User: The target is rhamnolipids biosynthesis 3-oxoacyl-[acyl-carrier-protein] reductase from Actinomycetes.

Target sequence: MAESSLEEFSIQDWERVTQLCLTVPFFLTQALLPQLRAAASDEDPARVINIGSADGIKAPFLSTFPYPAAKAGLHHLTRQLGKVLGPEGIAVNAIAPGAFPSRRSAPVLAVHLDDFIAATPLRRIGRPDDIAGTVIYMASRAGAFLDGAVLSLDGGLVL

Starting minibinder: MTRRFPVSEPFGLPLIAEVRRLSDDRYLVEVREEDEDEPIAIFLIAPDEDGNLPKPFSPRLGE

Folding the sequences together gives this model.
């Protein structure tokens, strides 16, 4: 995740972040339309599950400027795609994770772990099983009526 | 059954798609950056009319 001051944030990092976080999800959905339509169903639709961020909901402290903007855009794009594709039996939703351990977050967590725990009502960062279980739920029959939803999975961080 | 597919170059980014069969004709596809462990997006799909699952994507950005 690119981080730099407002004055020195590069256009190259801006474009890479916005491409990865916003542009790529849209064109992946477009490219997979044949396969999504093949899975389409009234009772148990095909699924698109975008990975957003708590930073797309609540402004972060870190100077990661394009990231929260692109993730907020992705959340709203998810709603639009859900509206467009729902009639075709394709549901489009997002998970907006809070603080989770990952290769990308490791440097941030090395410095800020206690800050994230203190700011999180459930008083822990996320675990891989928290996301894996949520994906299973959203992809299962139990999640078949979700469309255009942005699900905060953040232990209450954005509250 | 799980299959990994490189989804590089269509977006100018090193992307990987991992394909896992869930049941009958339904598959879960996770797309992520090659060097990262967080997915960008996850799709529940079926093979298309020709029986194909996703392959390297072509960008639609005019490159």
């Amino acid at each position: 995740m690119a981080e730099s001051s407002l004055e020195e944030f590069s256009i190259q990092d801006w474009e890479r972040v916005t491409q990865l976080c916003l542009t790529v999800p849209f064109f992946l959905t477009q490219a997979l339309l044949p396969q999504l339509r093949a899975a389409a169903s009234d009772e148990d639709p095909a699924r698109v599950i975008n990975i957003g961020s708590a930073d797309g909901i609540k402004a972060p402290f870190l100077s990661t400027f394009p990231y929260p903007a692109a993730k907020a855009g992705l959340h709203h794009l998810t709603r639009q795609l859900g509206k467009v594709l729902g009639p075709e039996g394709i549901a489009v939703n997002a998970i907006a994770p809070g603080a989770f351990p990952s290769r990308r977050s490791a440097p941030v967590l090395a410095v800020h772990l206690d800050d994230f725990i203190a700011a999180t009502p459930l008083r822990r960062i996320g675990r891989p099983d928290d996301i894996a279980g949520t994906v299973i739920y959203m992809a299962s029959r139990a999640g078949a009526f979700l469309d255009g939803a942005v699900l905060s999975l953040d232990g209450g961080l954005v509250l | 059954m799980t299959r990994r597919f490189p989804v590089s170059e269509p977006f100018g980014l090193p992307l990987i798609a991992e394909v896992r069969r869930l049941s009958d004709d339904r598959y879960l596809v996770e797309v992520r950056e090659e060097d990262e462990d967080e997915p960008i997006a996850i799709f529940l799909i079926a093979p298309d009319e020709d029986g194909n699952l996703p392959k390297p994507f072509s960008p639609r950005l005019g490159e």

Model: All structures and binding effects described here come from computation rather than measurement.

User: What does F11W+P54Q+R60H do to the binder?

Model: Predicted affinity stays about level, so the starting design is kept. In a binder loop, W11 covers the target's V24 and F27 as F11 does, though the backbone hydrogen bond to Q19 is lost. Q54 only grazes target L32, which proline rests against, and position 60 makes no lasting contact either way.

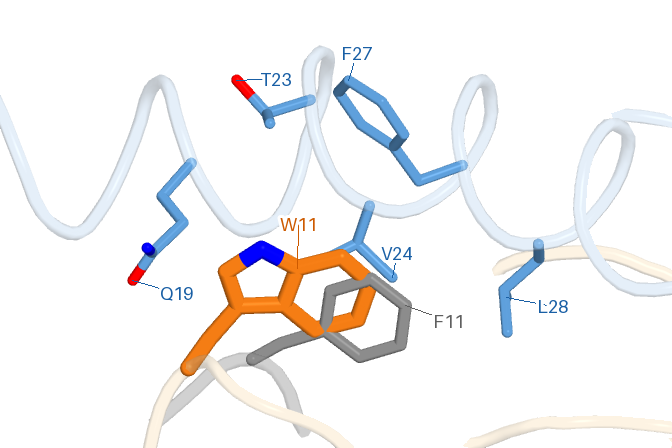
F11W near target Q19, V24 and F27, with the old side chain gray, the new one orange and target residues blue. Only one of the repeated predictions is pictured each time, with dashes for its possible hydrogen bonds; the text follows the consensus of the predictions, so the two can differ.

User: What about R26Y+E33Y+P54M?

Model: It scores about the same and is set aside. On binder strand 3, R26 forms a salt bridge with target D44 and hydrogen bonds to the backbone of A39 and D44; tyrosine merely leans on A39. On the same strand, Y33 adds a hydrogen bond to the backbone of target L20, which may compensate. M54 hardly reaches target L32.

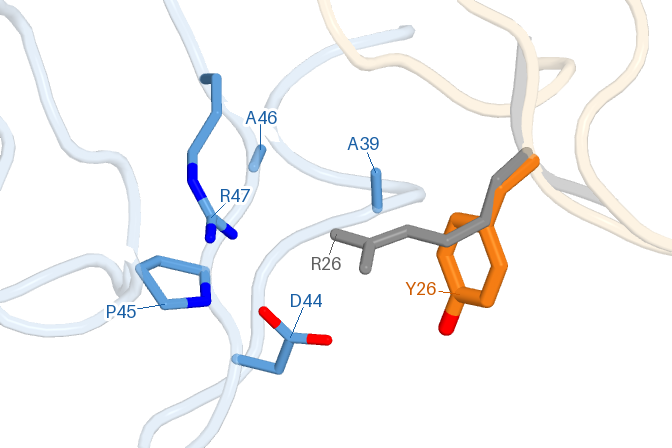
R26Y near target A39, D44 and R47.

User: And E36D+I45L+L53V?

Model: These conservative changes leave predicted affinity much as it is, and none is kept. The binder's loop residue D36 forms a salt bridge with target R104 while E38 loses its own. On strand 4, L45 retains the contacts with target Q35 and L36 and adds L32. Position 53 remains at the fringe.

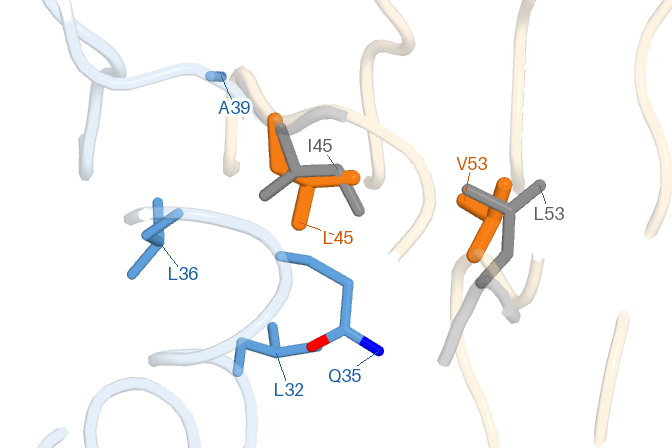
I45L and L53V near target L32, Q35 and L36.

User: How does F11I+D35W+L44W fare?

Model: It is expected to reduce affinity. Binder I11 loses target V24 and F27, a greasy patch that probably suits a broad ring. On strand 4, W44 still pairs with the backbone of target R47 but trades A139 for D44, and binder R26 loses its hydrogen bonds to the target backbone. W35 keeps its backbone bond to target R103.

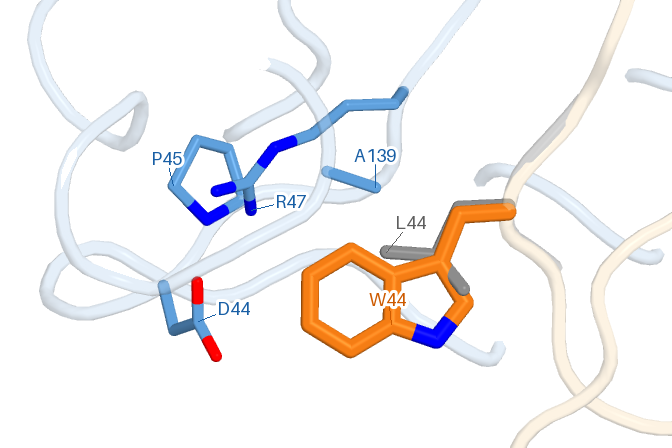
L44W near target D44, R47 and A139.

User: What happens with E9N+E33L+A41V?

Model: Predicted affinity rises, making this the best design so far. On binder strand 4, valine rests against target N50, which alanine only brushes, and its branched shape suits a strand. L33 meets target L20 as glutamate does, but offers a nonpolar partner in place of a charge. Loop position 9 stays clear of the target. Either strand change could help, though this step cannot separate them.

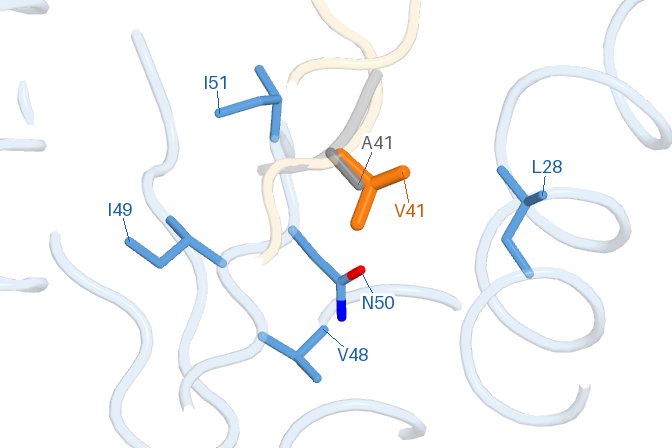
A41V near target I49, N50 and I51.

User: Building on that, what does V41T+I42L+F57Y do?

Model: It scores level with the best design so far and is not adopted. Binder T41, shaped much like valine, adds a hydrogen bond to target N50. L42 keeps its backbone pairing with target I49 and touches I51 as well as V135. On strand 5, Y57 lets go of target L32, possibly cancelling those gains.

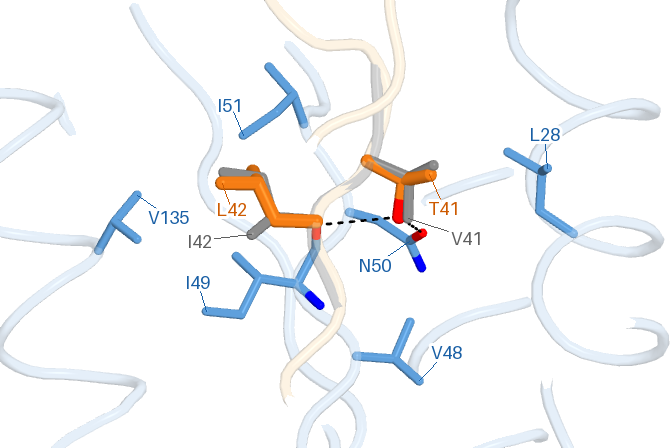
I42L and V41T near target I49, N50, I51 and V135.

User: How about R26Y+I40H+A46Y?

Model: Predicted affinity falls. On binder strand 4, the more polar H40 keeps target L20 and the backbone pairing with I51, but loses V24 and P25. In the following loop, Y46 loses alanine's backbone bond to target Q35 and its contact with A38. Y26 hydrogen bonds to target D44 without a salt bridge. Since R26Y is tolerated in step 2, the other two changes are likelier causes.

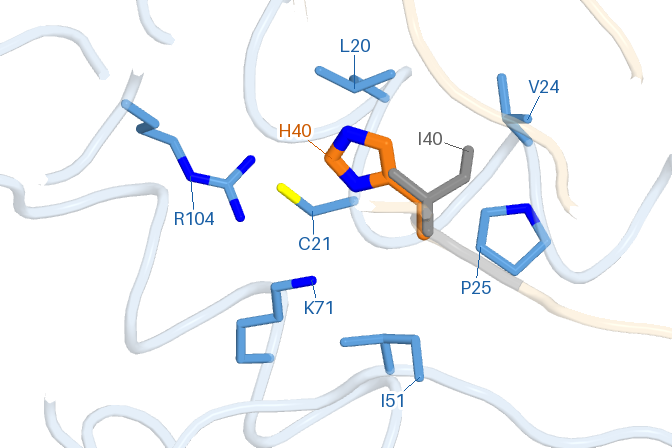
I40H near target L20, V24, P25 and I51.

User: What comes of R26S+E34N+A46L?

Model: This scores below the best design so far. Binder S26 is too short to hold target D44, and N34 gives up a marginal contact with R103. Like tyrosine, L46 touches target A39 but loses A38 and the bond to Q35. That repeat suggests bulk at position 46 pushes the loop off the target helix.

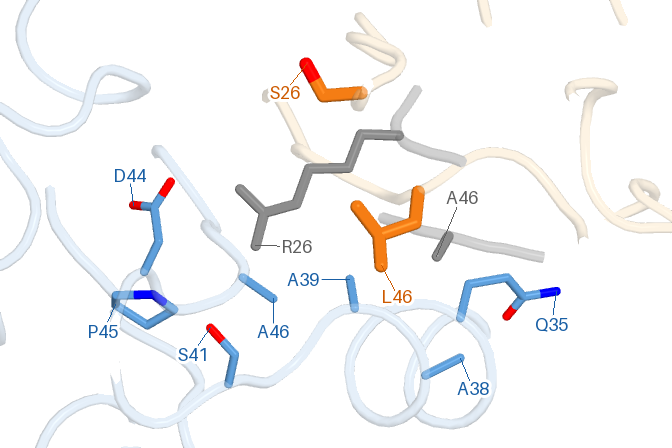
R26S and A46L near target Q35, A38, A39 and D44.

User: And D37T+V41H+I45T?

Model: The combination is expected to reduce affinity. Binder T37 loses the loop's contacts with target S102 and R103. H41 hydrogen bonds to target N50 and reaches P25 and L28, but neighboring I40 comes off L20 and V24, perhaps displaced by the ring. T45 still meets target Q35 and L36, with less nonpolar surface to offer.

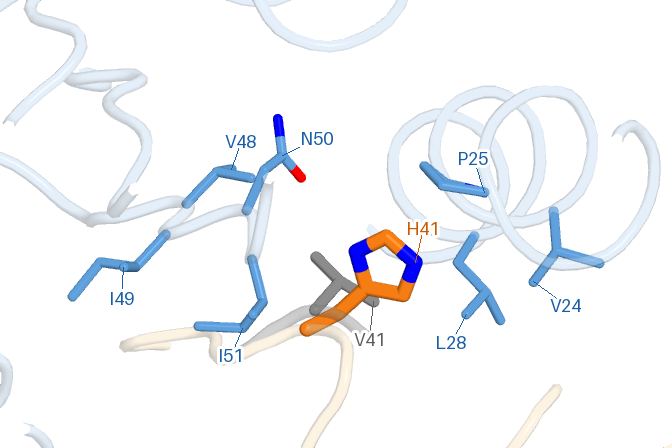
V41H near target P25, L28 and N50.

User: What is the effect of A46S+N52D+L53V?

Model: Predicted affinity barely moves, so the changes are dropped. Binder S46 preserves the backbone bond to target Q35 and the fit against A38 and A39, supporting the idea that small size matters here. Further along the loop, D52 loses its backbone bond to Q35 and V53 drifts out of contact, at no evident net cost.

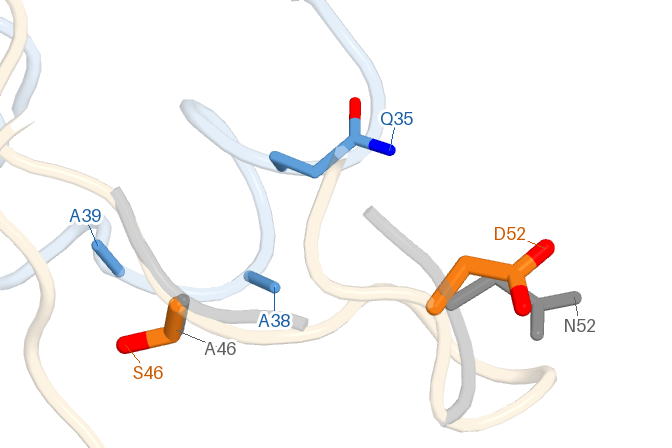
A46S and N52D near target Q35, A38 and A39.

User: Where does V31M+I45L+F57V land?

Model: It scores alongside the best design so far, which stays. On binder strand 3, M31 takes over valine's contact with target L28. L45 again reaches target L32, while V57 loses it. Together with step 6, this suggests that the contact made by F57 is dispensable or easily offset.

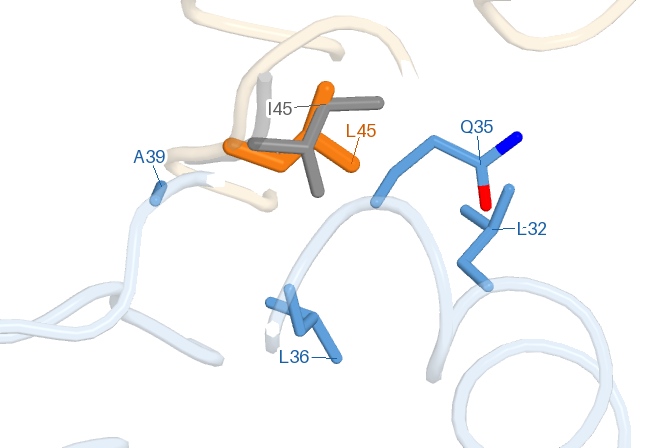
I45L near target L32, Q35 and L36.

User: What about E36D+E38Q+I45W?

Model: Here predicted affinity falls. Binder W45 touches target L32 and Q35 but loses L36, and adjacent A46 loses its bond to Q35, as though the large ring lifts the chain. Q38 drops the hydrogen bond to target S102 and removes a negative charge near R104. D36 loses its bond to the R104 backbone, although that change is tolerated in step 3.

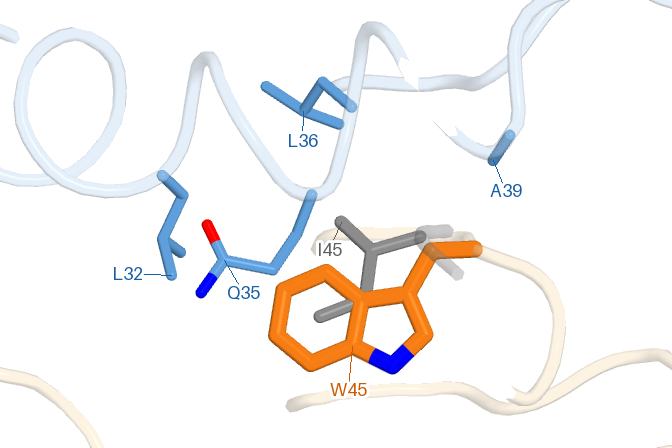
I45W near target L32, Q35 and L36.

User: How does L13K+V41L+P54A compare?

Model: It scores below the best design so far. The binder's loop residue L13 lies against target R16, Q19 and L20; lysine, whose charge may be unwelcome near R16, holds none of them. L41 shifts from target N50 to P25, and I40 loses V24, much as with H41. A54 loses target L32 and Q35. Any of these could contribute.

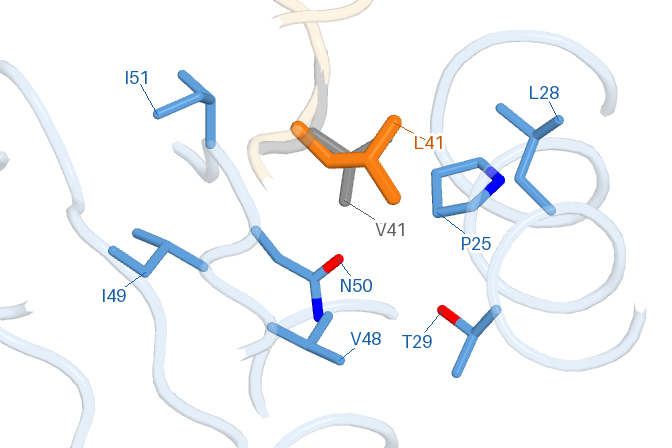
V41L near target P25 and N50.

User: What does F11S+I40V+F43Q do?

Model: It is expected to reduce affinity sharply. On binder strand 4, F43 nestles among target L28, T29, L32 and V48. Glutamine hydrogen bonds to T29 and keeps V48 but abandons both leucines. S11 loses target T23 and V24, and V40 loses V24 and P25. All three changes strip away nonpolar surface, which plausibly explains the size of the drop.

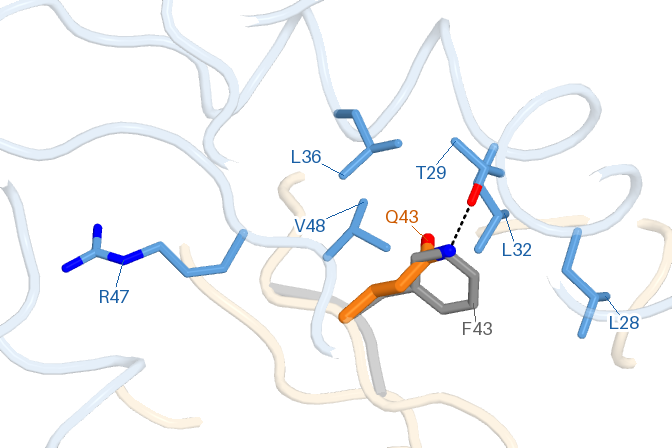
F43Q near target L28, T29, L32 and V48.

User: And P6R+E18D+P56I?

Model: This is expected to enhance affinity, and it becomes the best design so far. In a binder loop, I56 settles against target A31 and L32, where proline makes no lasting contact, extending the nonpolar cover of that helix. R6 and D18, on strands 1 and 2, stay clear of the target, and binder L13 loses its contacts. I56 is the likeliest source of the gain, though it is not tested alone.

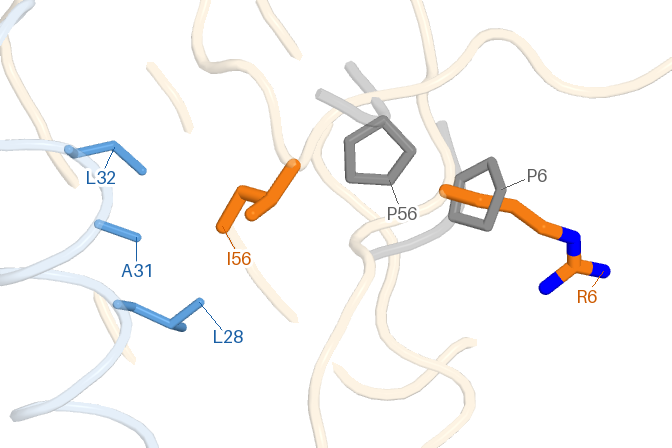
P56I and P6R, with target L28, A31 and L32.

User: From there, what happens with L15G+E36R+P54D?

Model: Predicted affinity falls steeply. Binder R36 puts a positive charge next to target R104, and nearby D35 and D37 lose their contacts with R103 and S102, respectively, which is consistent with repulsion. D54 loses target L32 and Q35. L15 only skims the target, but glycine there may loosen the binder's strand 2.

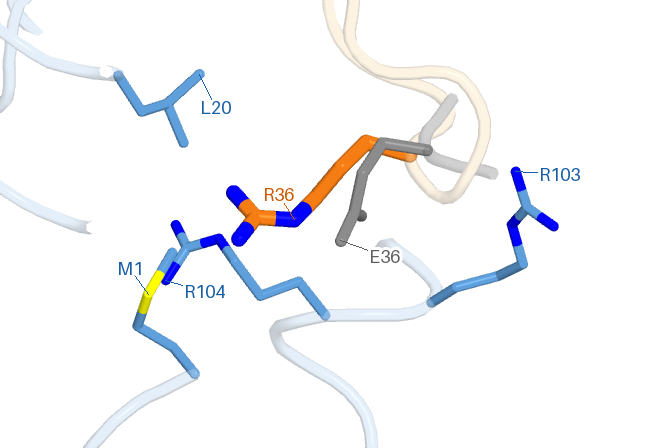
E36R near target R103 and R104.

User: What about R26Y+P47N+P54S?

Model: It scores far below the best design so far. Binder Y26 again swaps the salt bridge with target D44 for a contact with A39. N47 and S54 make no lasting contact, while binder D48 loses target P34 and N52 loses its bond to Q35. Removing two prolines may slacken this loop, since step 2 tolerates changes at 26 and 54 with P47 intact.

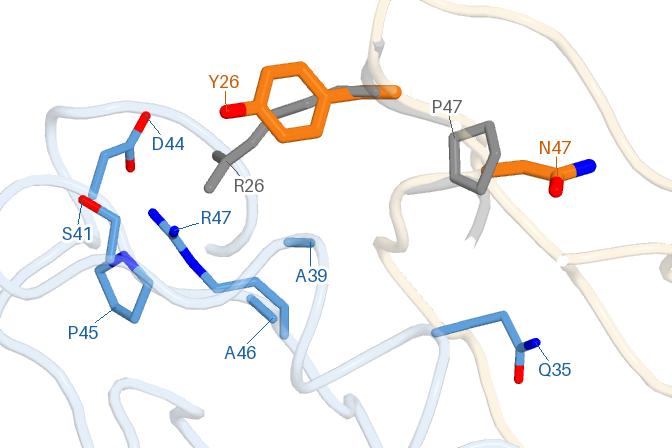
R26Y and P47N near target Q35, A39 and D44.

User: Which design comes out best, and what does this target want from a binder?

Model: The design from step 15 carries E9N+E33L+A41V and P6R+E18D+P56I. It scores far above the start, with a confidently predicted interface.

Final sequence: MTRRFRVSNPFGLPLIADVRRLSDDRYLVEVRLEDEDEPIVIFLIAPDEDGNLPKIFSPRLGE

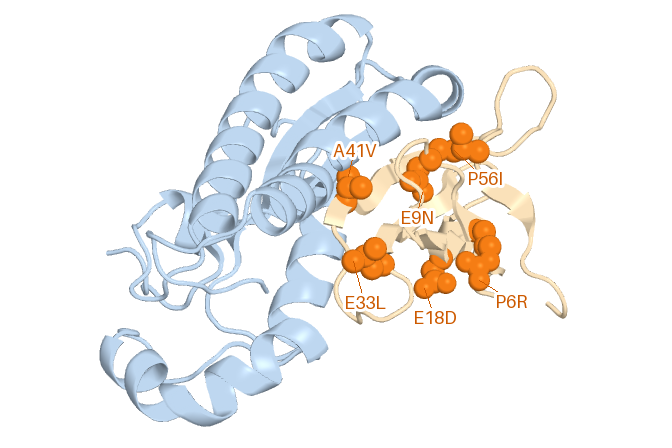
The final complex, with the target pale blue, the binder pale orange and side chains that differ from the start as orange spheres.

The predictions favor a binder strand whose positions 40, 42 and 44 pair with the backbone of target I51, I49 and R47. Around it, they favor nonpolar cover for the target helices: isoleucine at binder position 40, phenylalanine at 43, isoleucine or leucine at 45, an aromatic ring at 11, and probably L33 and I56. Binder position 41 seems to suit valine or threonine, and 46 alanine or serine.

At the edges, they favor an acidic binder loop at 36 to 38 facing target S102, R103 and R104. Binder R26 is a sensible partner for target D44, though apparently replaceable, and the prolines at 47 and 54 are safest left together.

The predictions disfavor designs with extra bulk at binder position 41 or 44 to 46, small or polar replacements at 11, 40 and 43, or a positive charge at 36. Because the changes come in groups, each single-position preference remains an inference.